Researcher: Picture a surface patch where two lysines sit side by side in a loop, ready to meet a negatively charged partner. It belongs to the Ner winged helix-turn-helix DNA-binding domain-containing protein from Gammaproteobacteria. Here are the two chains.

Target: MNHDQIKKALHDKGLTFTALAKASGKKYQTLTACSMRKVTSKPCALIIAAGLGMDVNEVFPDVEQYKSKSRKELTTGSLDKAKAALKKANLEVAVA

Starting binder, a 63-residue minibinder: SAMKRAVMALIEREGDPAVLAFFLDMLEADGPDMTLVGSPEEFYRFLVEMQRRKARGELDADD

Backbone model:
């Protein structure tokens, strides 16, 4: 969806970028920049998509950063995240 | 980032304190979670327009 489509679709649901900003704690300028493709911000993209009741990839199909990584990339990234989580959990158990 | 620094330099060169405040507010709140896209000049023009809308009370105005 382009910015004009996003804005209209939000308006049809009784929402504005100002309302999303107030509800989410993100700034108006950040949310509008995300909608206009002037920035990439996954938190802002998720907020806009939630306001529309749509999947973030349906709203922003043009932004690779919001898409799921390939199974190969996810496996590698998931392993690193799992190692970090296990290290964190072991540290917390040891302290407790 | 280099992009954020380049935009800051443009704002400072033009000497517009309202646009500076607008961008700093955005960076302080949301800077860690965002990446600027395009050229610094394009982003500067976006900031000027959005700040102008804020100053005129037109943030949510229709097209």
């Amino acid at each position: 969806m382009n910015h004009d489509q996003i804005k209209k679709a939000l308006h049809d649901k009784g929402l504005t970028f100002t309302a999303l900003a107030k509800a989410s704690g993100k700034k108006y300028q950040t949310l509008t920049a995300c909608s206009m493709r002037k920035v990439t911000s996954k938190p802002c993209a998720l907020i806009i998509a939630a306001g529309l009741g749509m999947d973030v990839n349906e709203v922003f199909p043009d932004v690779e950063q919001y898409k799921s990584k390939s199974r190969k990339e996810l496996t590698t990234g998931s392993l690193d995240k799992a190692k970090a989580a296990l290290k964190k959990a072991n540290l917390e158990v040891a302290v407790a | 980032s280099a992009m954020k620094r380049a935009v800051m330099a443009l704002i400072e060169r033009e000497g517009d304190p309202a646009v500076l405040a607008f961008f700093l507010d955005m960076l302080e709140a949301d800077g860690p979670d965002m990446t600027l896209v395009g050229s610094p000049e394009e982003f500067y023009r976006f900031l000027v327009e959005m700040q102008r809308r804020k100053a005129r009370g037109e943030l949510d105005a229709d097209d």

Those lysines are target Lys26 and Lys27. What faces them?

Modeller: Binder helix 2. Its Asp30 pairs with target Lys26 and its Asp25 with target Lys27. The next binder loop runs along target Lys38 to Ser41, binder helix 3 covers target Ala33 and Met36, and the binder's tail reaches target Lys7, Thr16, Thr18 and Tyr28. All of this is computed: the structures are predicted, and each verdict on binding is read from how sound the modelled interface looks, not from a measurement. Whether any of these designs really binds is unknown.

Researcher: The starting design is the baseline, then. First round: Asp33Asn + Phe46Trp + Ala55Glu + Leu59Glu. Binder Asp33 pairs with target Lys26 and touches Pro43; Phe46 lies on target Thr32, Ala33, Met36 and Lys38; Leu59 rests on Tyr28; Ala55 touches nothing. Does this make a better binder?

Modeller: No, a worse one is predicted, so the baseline stays. Asn33 loses the charge pairing with target Lys26, Trp46 no longer reaches Thr32, and Glu59 keeps only a backbone hydrogen bond to Tyr28. Swapping greasy Leu59 for a charged side chain probably costs contact with that ring, but the four changes can't be separated.

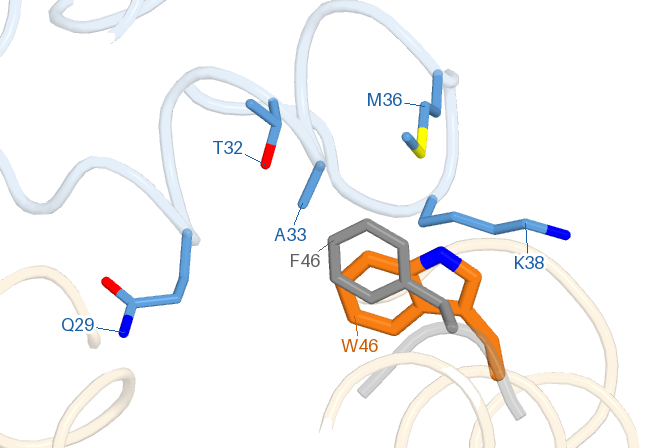
Phe46Trp in the binder, old side chain gray and new one orange, with target Gln29, Thr32, Ala33, Met36 and Lys38 in blue. Each close-up shows one of several predicted models, with close polar atoms joined by dashes; the description keeps to bonds found in a majority of the models.

Researcher: Next, from the same baseline, Asp25Asn + Ala29Tyr + Asp30Tyr + Met34Arg. Binder Asp25 and Asp30 hold the two lysines, Ala29 sits against target Lys27, and Met34 against Val39. What outcome for binding would you anticipate?

Modeller: A large decline, by prediction; the baseline is unchanged. The model can't settle on a docked arrangement, so there are no new contacts to read. A plausible reason is charge: two acids facing lysines are gone, and an arginine has been added near a positively charged stretch.

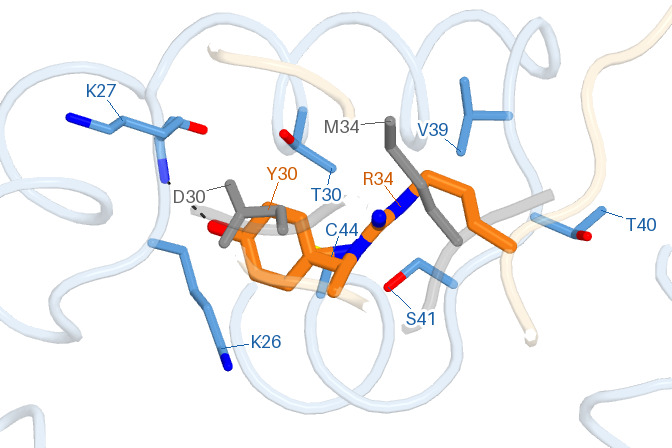
Asp30Tyr and Met34Arg in the binder, near target Lys26, Lys27, Thr30, Val39, Thr40, Ser41 and Cys44.

Researcher: Now Met26Thr + Asp33Trp + Met34His + Leu36Asp. In the baseline, binder Met26 covers target Gln29 and Thr30, Asp33 pairs with Lys26, and Met34 and Leu36 both lie on Val39. The binding consequence?

Modeller: Decline, and a steep one in the predictions. The baseline holds. Again no trustworthy docking emerges. Three greasy side chains become more polar and one acid is lost, which may strip away both kinds of attraction, though no single change can be blamed.

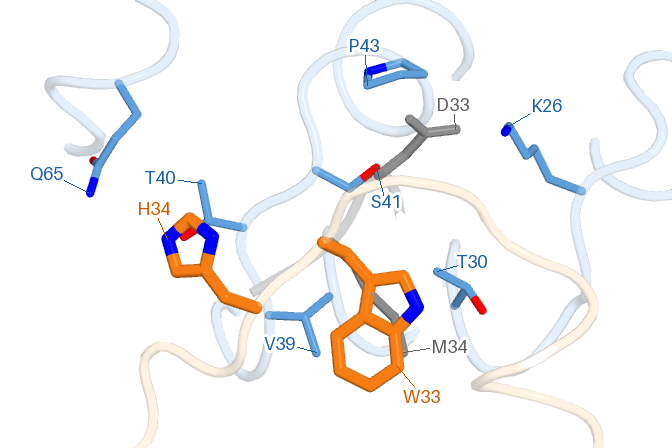
Asp33Trp and Met34His in the binder, with target Lys26, Thr30, Val39, Thr40, Ser41, Pro43 and Gln65.

Researcher: Leu36Pro + Phe46Leu is a smaller round. Binder Leu36 touches target Val39, and Phe46 covers Thr32, Ala33, Met36 and Lys38. Does the pair improve the binder?

Modeller: No, it's predicted to be about the same, so the baseline stays. Pro36 only grazes target Lys38 and Val39. Leu46 keeps Ala33, Met36 and Lys38, while binder Met50 picks up Gln29 and Thr32. Leucine is still greasy, which may be why the patch tolerates it.

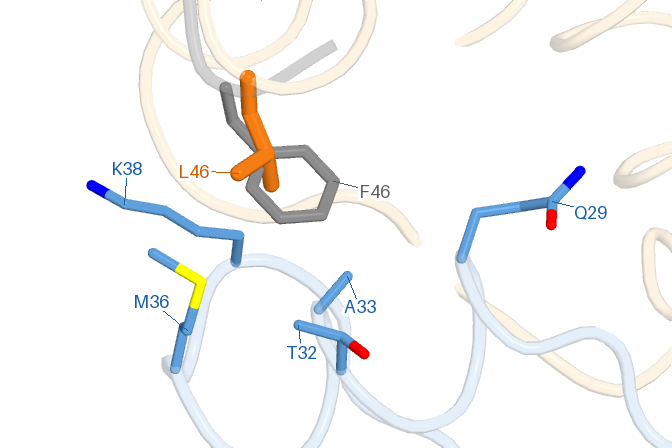
Phe46Leu in the binder, beside target Gln29, Thr32, Ala33, Met36 and Lys38.

Researcher: Back to helix 2 with Met26His + Ala29Asp. Binder Met26 lies on target Gln29 and Thr30, and Ala29 on Lys27. What would you anticipate for binding?

Modeller: A decline, in the model's view; the baseline is kept. His26 holds Gln29 but not Thr30, and Asp29 finds no steady partner despite the lysines nearby. Binder Asp25 also loses its charge pairing with target Lys27. An extra acid next to Asp25 and Asp30 may add repulsion within the binder, but that is a guess.

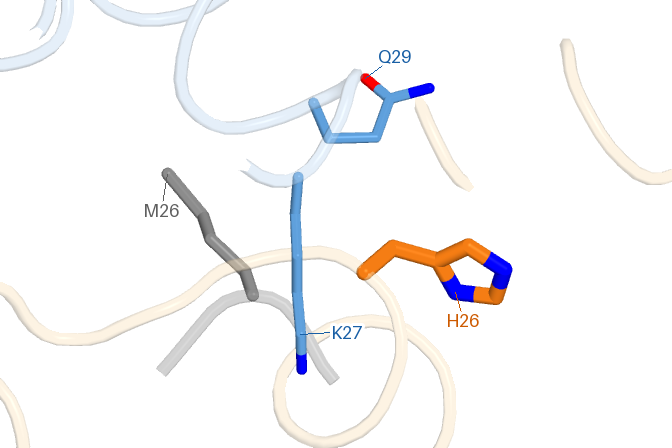
Met26His in the binder, with the old binder laid onto the new pose, near target Lys27 and Gln29.

Researcher: Then Glu14Arg + Thr35Ile + Phe46Tyr + Asp60Glu. Binder Glu14 touches nothing. Thr35 bonds backbone to backbone with target Thr40, Phe46 covers the helix patch, and Asp60 hydrogen-bonds to Thr16 and Thr18. A verdict on the consequence?

Modeller: Improvement, as predicted, and this variant becomes the new baseline. Ile35 keeps the backbone bond, Tyr46 stays on target Ala33, Met36 and Lys38, and Glu60 turns to Tyr28. Binder Asp63 now bonds to Thr16 and to the backbone of Phe17. Asp33 loses its pairing with Lys26, so the gain came despite that. The tail's new contacts may help, but no one change earns the credit.

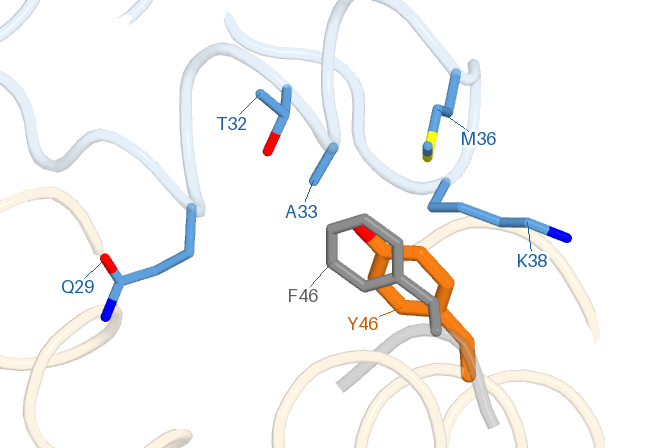
Phe46Tyr in the binder, with target Gln29, Thr32, Ala33, Met36 and Lys38.

Researcher: Asp63 now looks busy: it bonds to target Thr16 and Thr18 and to the backbone of Phe17 and Thr18, and it touches Tyr28. Does Asp63Asn, alone, make a better binder?

Modeller: No, a worse one is expected, and the baseline stands. Asn63 is nearly the same size, yet it keeps only Thr16 and Thr18. Binder Glu60 also leaves Tyr28, and Asp62 drops its backbone bond to Lys7. Losing the negative charge near target Lys7 is a likely cause.

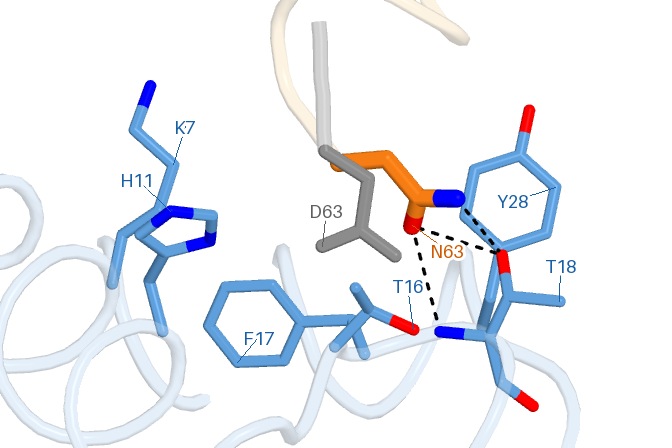
Asp63Asn in the binder, surrounded by target Lys7, His11, Thr16, Phe17, Thr18 and Tyr28.

Researcher: Asp16Asn + Asp33Lys next. Binder Asp16 is off the interface, and Asp33 now touches only target Pro43. What outcome for binding would you anticipate?

Modeller: An improvement, on the predictions, and the pair joins the baseline. Lys33 still rests on Pro43. Elsewhere, binder Met26 regains Thr30 and Glu60 gains Thr18, while Asp25 loses its contacts with Lys27 and Gln29. A lysine near target Lys26 isn't an obvious fit, and these contacts don't really explain the gain.

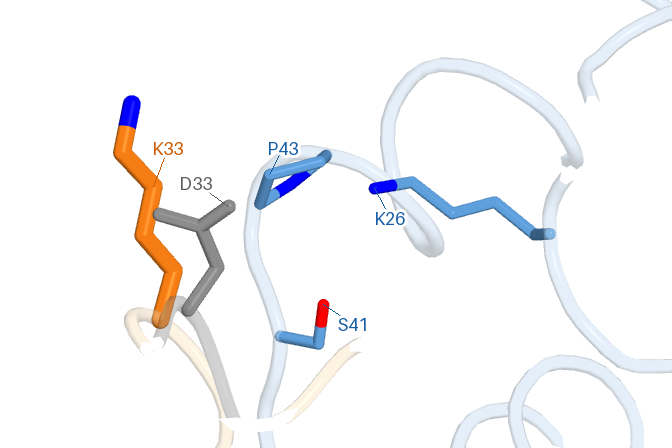
Asp33Lys in the binder, near target Lys26, Ser41 and Pro43.

Researcher: Phe22Ile + Leu36Lys + Leu59Phe + Glu60Arg changes both ends. Binder Phe22 lies on target Gln29, Leu36 grazes Lys38 and Val39, Leu59 covers Tyr28, and Glu60 holds Thr18 and Tyr28. One word?

Modeller: Decline, predicted to be severe; the baseline stays. No dependable pose comes back, so the contacts are unknown. Two added positive charges on a binder facing a lysine-rich surface are a reasonable suspect.

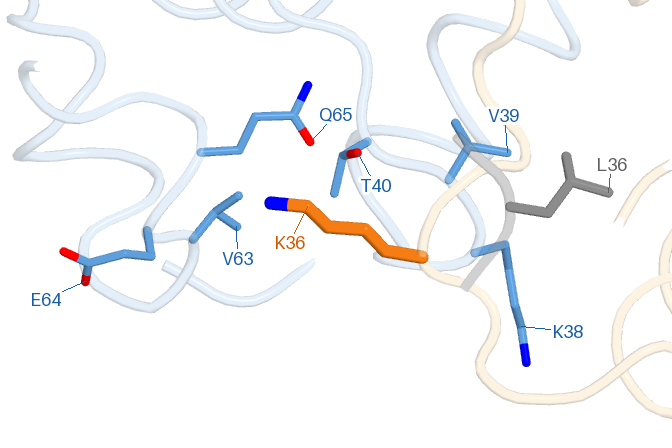
Leu36Lys in the binder, the variant laid onto the earlier design's pose, with target Lys38, Val39, Thr40, Val63, Glu64 and Gln65.

Researcher: What about Ile35Arg + Leu36Val + Leu59Ala + Glu60Thr? Binder Ile35 has its backbone bond to target Thr40, and the other three have the contacts just described. Is it a better binder?

Modeller: No, a far worse one by prediction, so the baseline holds. Arg35 keeps the backbone bond and Val36 still grazes Lys38 and Val39. The visible losses are in the tail: Ala59 no longer covers Tyr28, and Thr60 scarcely meets Thr18. Smaller side chains there probably leave less contact, though Arg35 may also hurt.

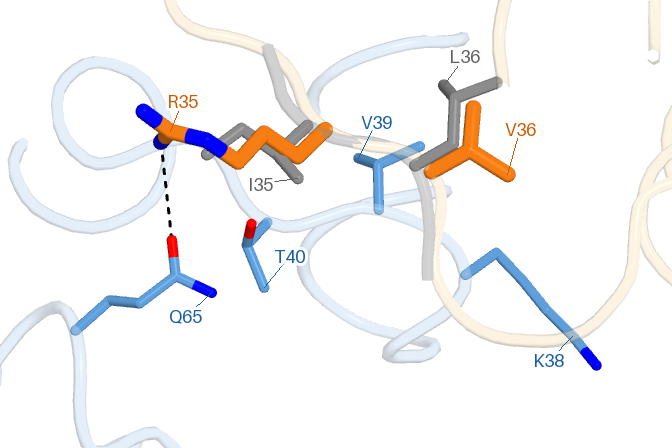
Ile35Arg and Leu36Val in the binder, beside target Lys38, Val39, Thr40 and Gln65.

Researcher: Asp63 again, this time Asp63Lys on its own. The aspartate still bonds to target Thr16, Phe17 and Thr18. What would you anticipate?

Modeller: A sharp decline in predicted binding; the baseline is unchanged. Lys63 gives up all those partners and only brushes target Lys7. Like charges repel, which fits, and it agrees with the milder loss from neutral Asn63.

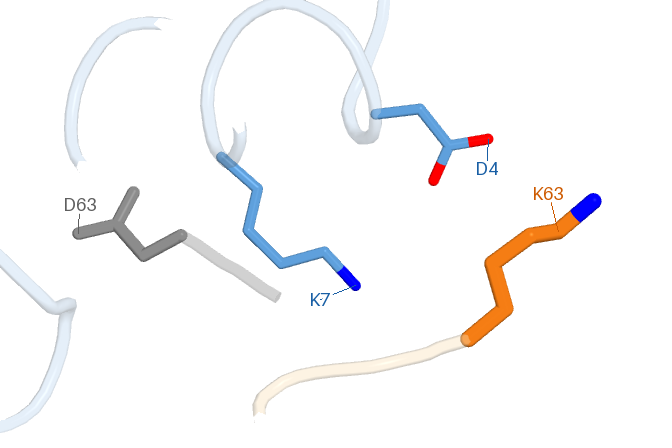
Asp63Lys in the binder, with the old binder laid onto the new pose, near target Asp4 and Lys7.

Researcher: On the central loop, Ile35Tyr + Val37Trp. Both binder residues bond backbone to backbone with the target, Ile35 to Thr40 and Val37 to Lys38, and Val37 also covers Lys38 and Val39. One word?

Modeller: Decline, and a large one in the model. The baseline stays. Oddly, both backbone bonds survive, and Trp37 even adds contact with target Thr40. The contacts don't explain the drop; the bulk of two big rings may strain the loop.

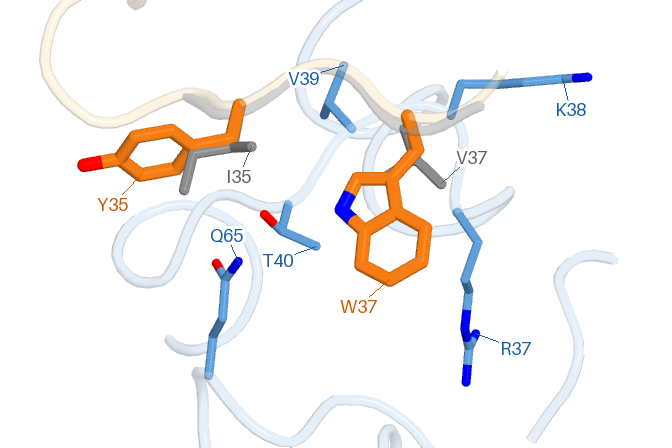
Val37Trp and Ile35Tyr in the binder, with target Arg37, Lys38, Val39, Thr40 and Gln65.

Researcher: Now Asp30Asn alone. Binder Asp30 pairs with target Lys26 and hydrogen-bonds to Thr30 and to the backbone of Lys27. Does the change help?

Modeller: No, binding is predicted to be far worse, and the baseline is kept. Asn30 touches only Thr30, and binder Lys33 loses Pro43. Size and shape barely change, so the missing negative charge opposite Lys26 is the likeliest reason.

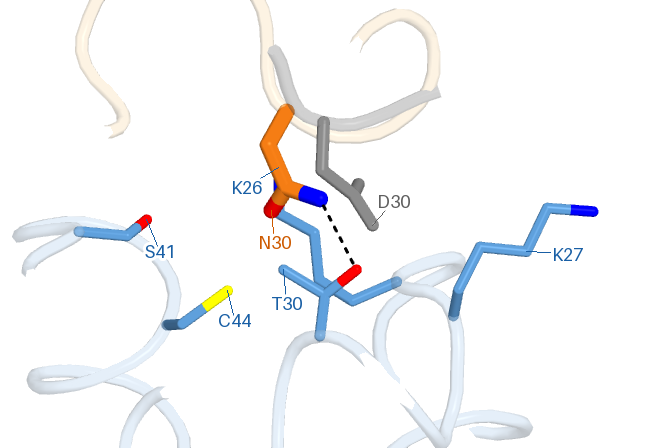
Asp30Asn in the binder, with target Lys26, Lys27, Thr30, Ser41 and Cys44.

Researcher: Glu28Lys, also alone, is on helix 2 but touches no target residue. If you tried it, what outcome for binding would you anticipate?

Modeller: An improvement, according to the predictions, so it enters the baseline. Lys28 touches nothing on the target either, and no other contact changes. The contacts offer no explanation.

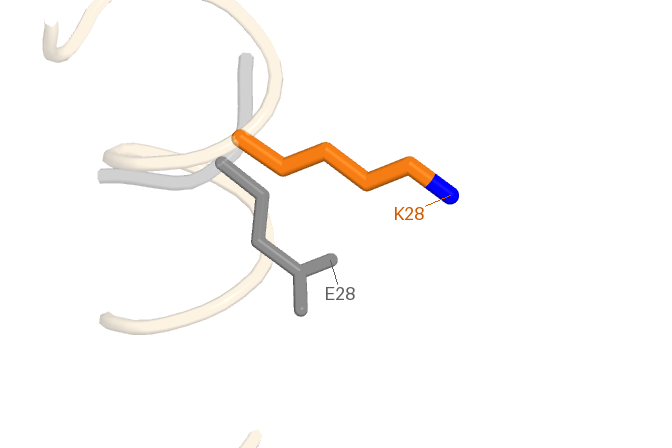
Glu28Lys in the binder, with no target residue close enough to be drawn.

Researcher: Asp30Ser + Asp63Glu touches both acid sites. Binder Asp30 holds target Lys26, Lys27 and Thr30, and Asp63 holds Thr16, Phe17 and Thr18. One word?

Modeller: Decline, again a big one by prediction; the baseline stands. Ser30 hardly meets Thr30, and Glu63 keeps only Tyr28. Serine is short and uncharged, so losing Lys26 makes sense. Glu63 keeps the charge but is longer, which may misplace it; its share of the damage is unclear.

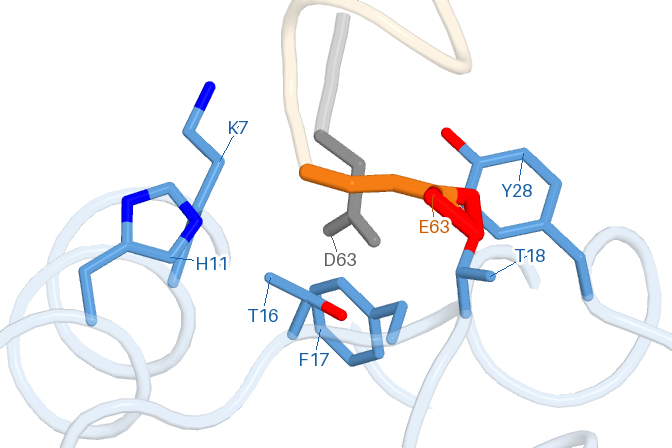
Asp63Glu in the binder, with target Lys7, His11, Thr16, Phe17, Thr18 and Tyr28.

Researcher: Ile35Asp + Glu60Asp puts the original residue back at 60. Binder Ile35 has its backbone bond to target Thr40, and Glu60 touches Thr18 and Tyr28. Better binder?

Modeller: No, the prediction is much worse, and the baseline remains. Asp35 keeps its backbone bond. Asp60 gains hydrogen bonds to Thr16 and Thr18 but leaves Tyr28, and binder Asp63 loses its bond to Thr16. Two acids may be competing for the same threonines, though Asp35 could equally be at fault.

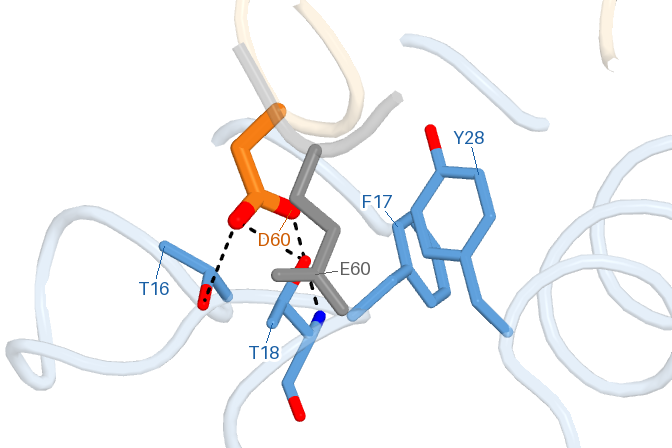
Glu60Asp in the binder, with the old binder laid onto the new pose, near target Thr16, Phe17, Thr18 and Tyr28.

Researcher: Val37Leu by itself is a modest change. Binder Val37 has its backbone bond to target Lys38 and covers Lys38 and Val39. What would you anticipate?

Modeller: A marked decline in predicted binding, with the baseline unchanged. The model finds no convincing docked pose. Leucine is just as greasy but larger, so a tight fit around 37 is a fair inference, in line with the Trp37 result.

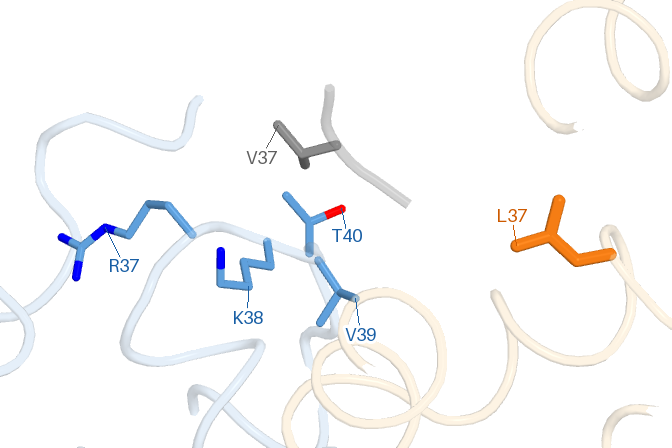
Val37Leu in the binder, the variant laid onto the earlier design's pose, with target Arg37, Lys38, Val39 and Thr40.

Researcher: And Met26Glu + Ile35Gln? Binder Met26 covers target Gln29 and Thr30, and Ile35 bonds to Thr40 through its backbone. One word?

Modeller: Decline, a heavy one as modelled, so the baseline stays. Glu26 keeps Thr30 but not Gln29, and Gln35 keeps its backbone bond. Nearby, binder Ala29 leaves Lys27, and Asp30 loses some of its hold on Lys26 and Lys27. A charged side chain in place of greasy Met26 may disturb this stretch of helix.

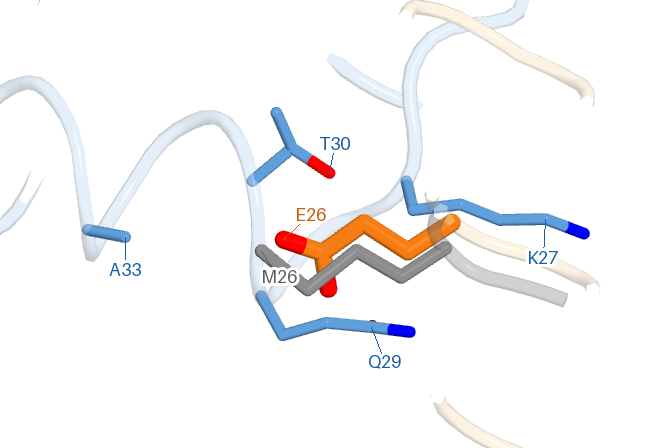
Met26Glu in the binder, with target Lys27, Gln29, Thr30 and Ala33.

Researcher: So which design stands as the overall best?

Modeller: The baseline that took in Glu28Lys. It carries Glu14Arg, Asp16Asn, Glu28Lys, Asp33Lys, Thr35Ile, Phe46Tyr and Asp60Glu, and is predicted to bind far better than the start.

Final binder: SAMKRAVMALIERRGNPAVLAFFLDMLKADGPKMILVGSPEEFYRYLVEMQRRKARGELEADD

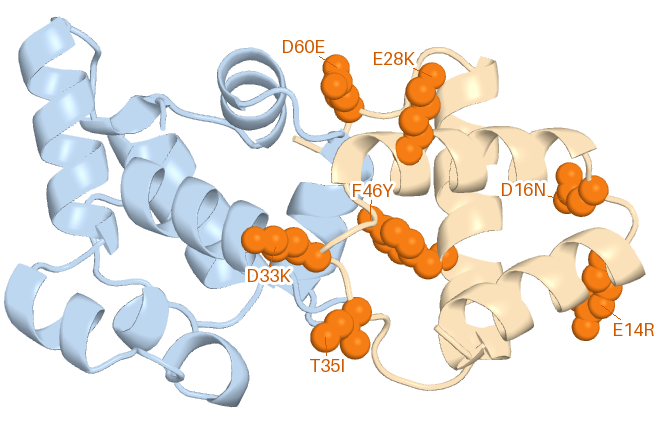
The whole final complex, target pale blue and binder pale orange, with the side chains that differ from the start as orange spheres.

Researcher: What does this target want from a binder?

Modeller: The predictions favor an acid at each end. Binder Asp30 should stay aspartate to meet target Lys26, since even asparagine costs a lot. Binder Asp63 should stay aspartate for target Thr16 to Thr18, near Lys7; asparagine hurts and lysine hurts more, while glutamate was only seen alongside the loss of Asp30.

Between them, keep Val37 small and greasy against target Lys38 and Val39; leucine alone is predicted to spoil the pose. Position 46 wants a greasy or aromatic side chain over target Ala33: tyrosine came in with a winning group, leucine in a neutral one, tryptophan in a losing one.

The rest is less certain, because the changes came in groups. Met26, Ala29 and Leu59 look best left alone, as every round that replaced one fell. Glu60 is favored over arginine, threonine or aspartate, and Ile35 over arginine, tyrosine, aspartate or glutamine, although the backbone bond to target Thr40 survives wherever a pose can be read. Position 36 touches little and tolerates proline.

Avoid removing the acids at 30 and 63, or adding bulk at 37. But don't read this as a ban on positive charge: Lys28 alone, and Lys33 together with Asn16, are both predicted to help, for reasons the contacts don't show.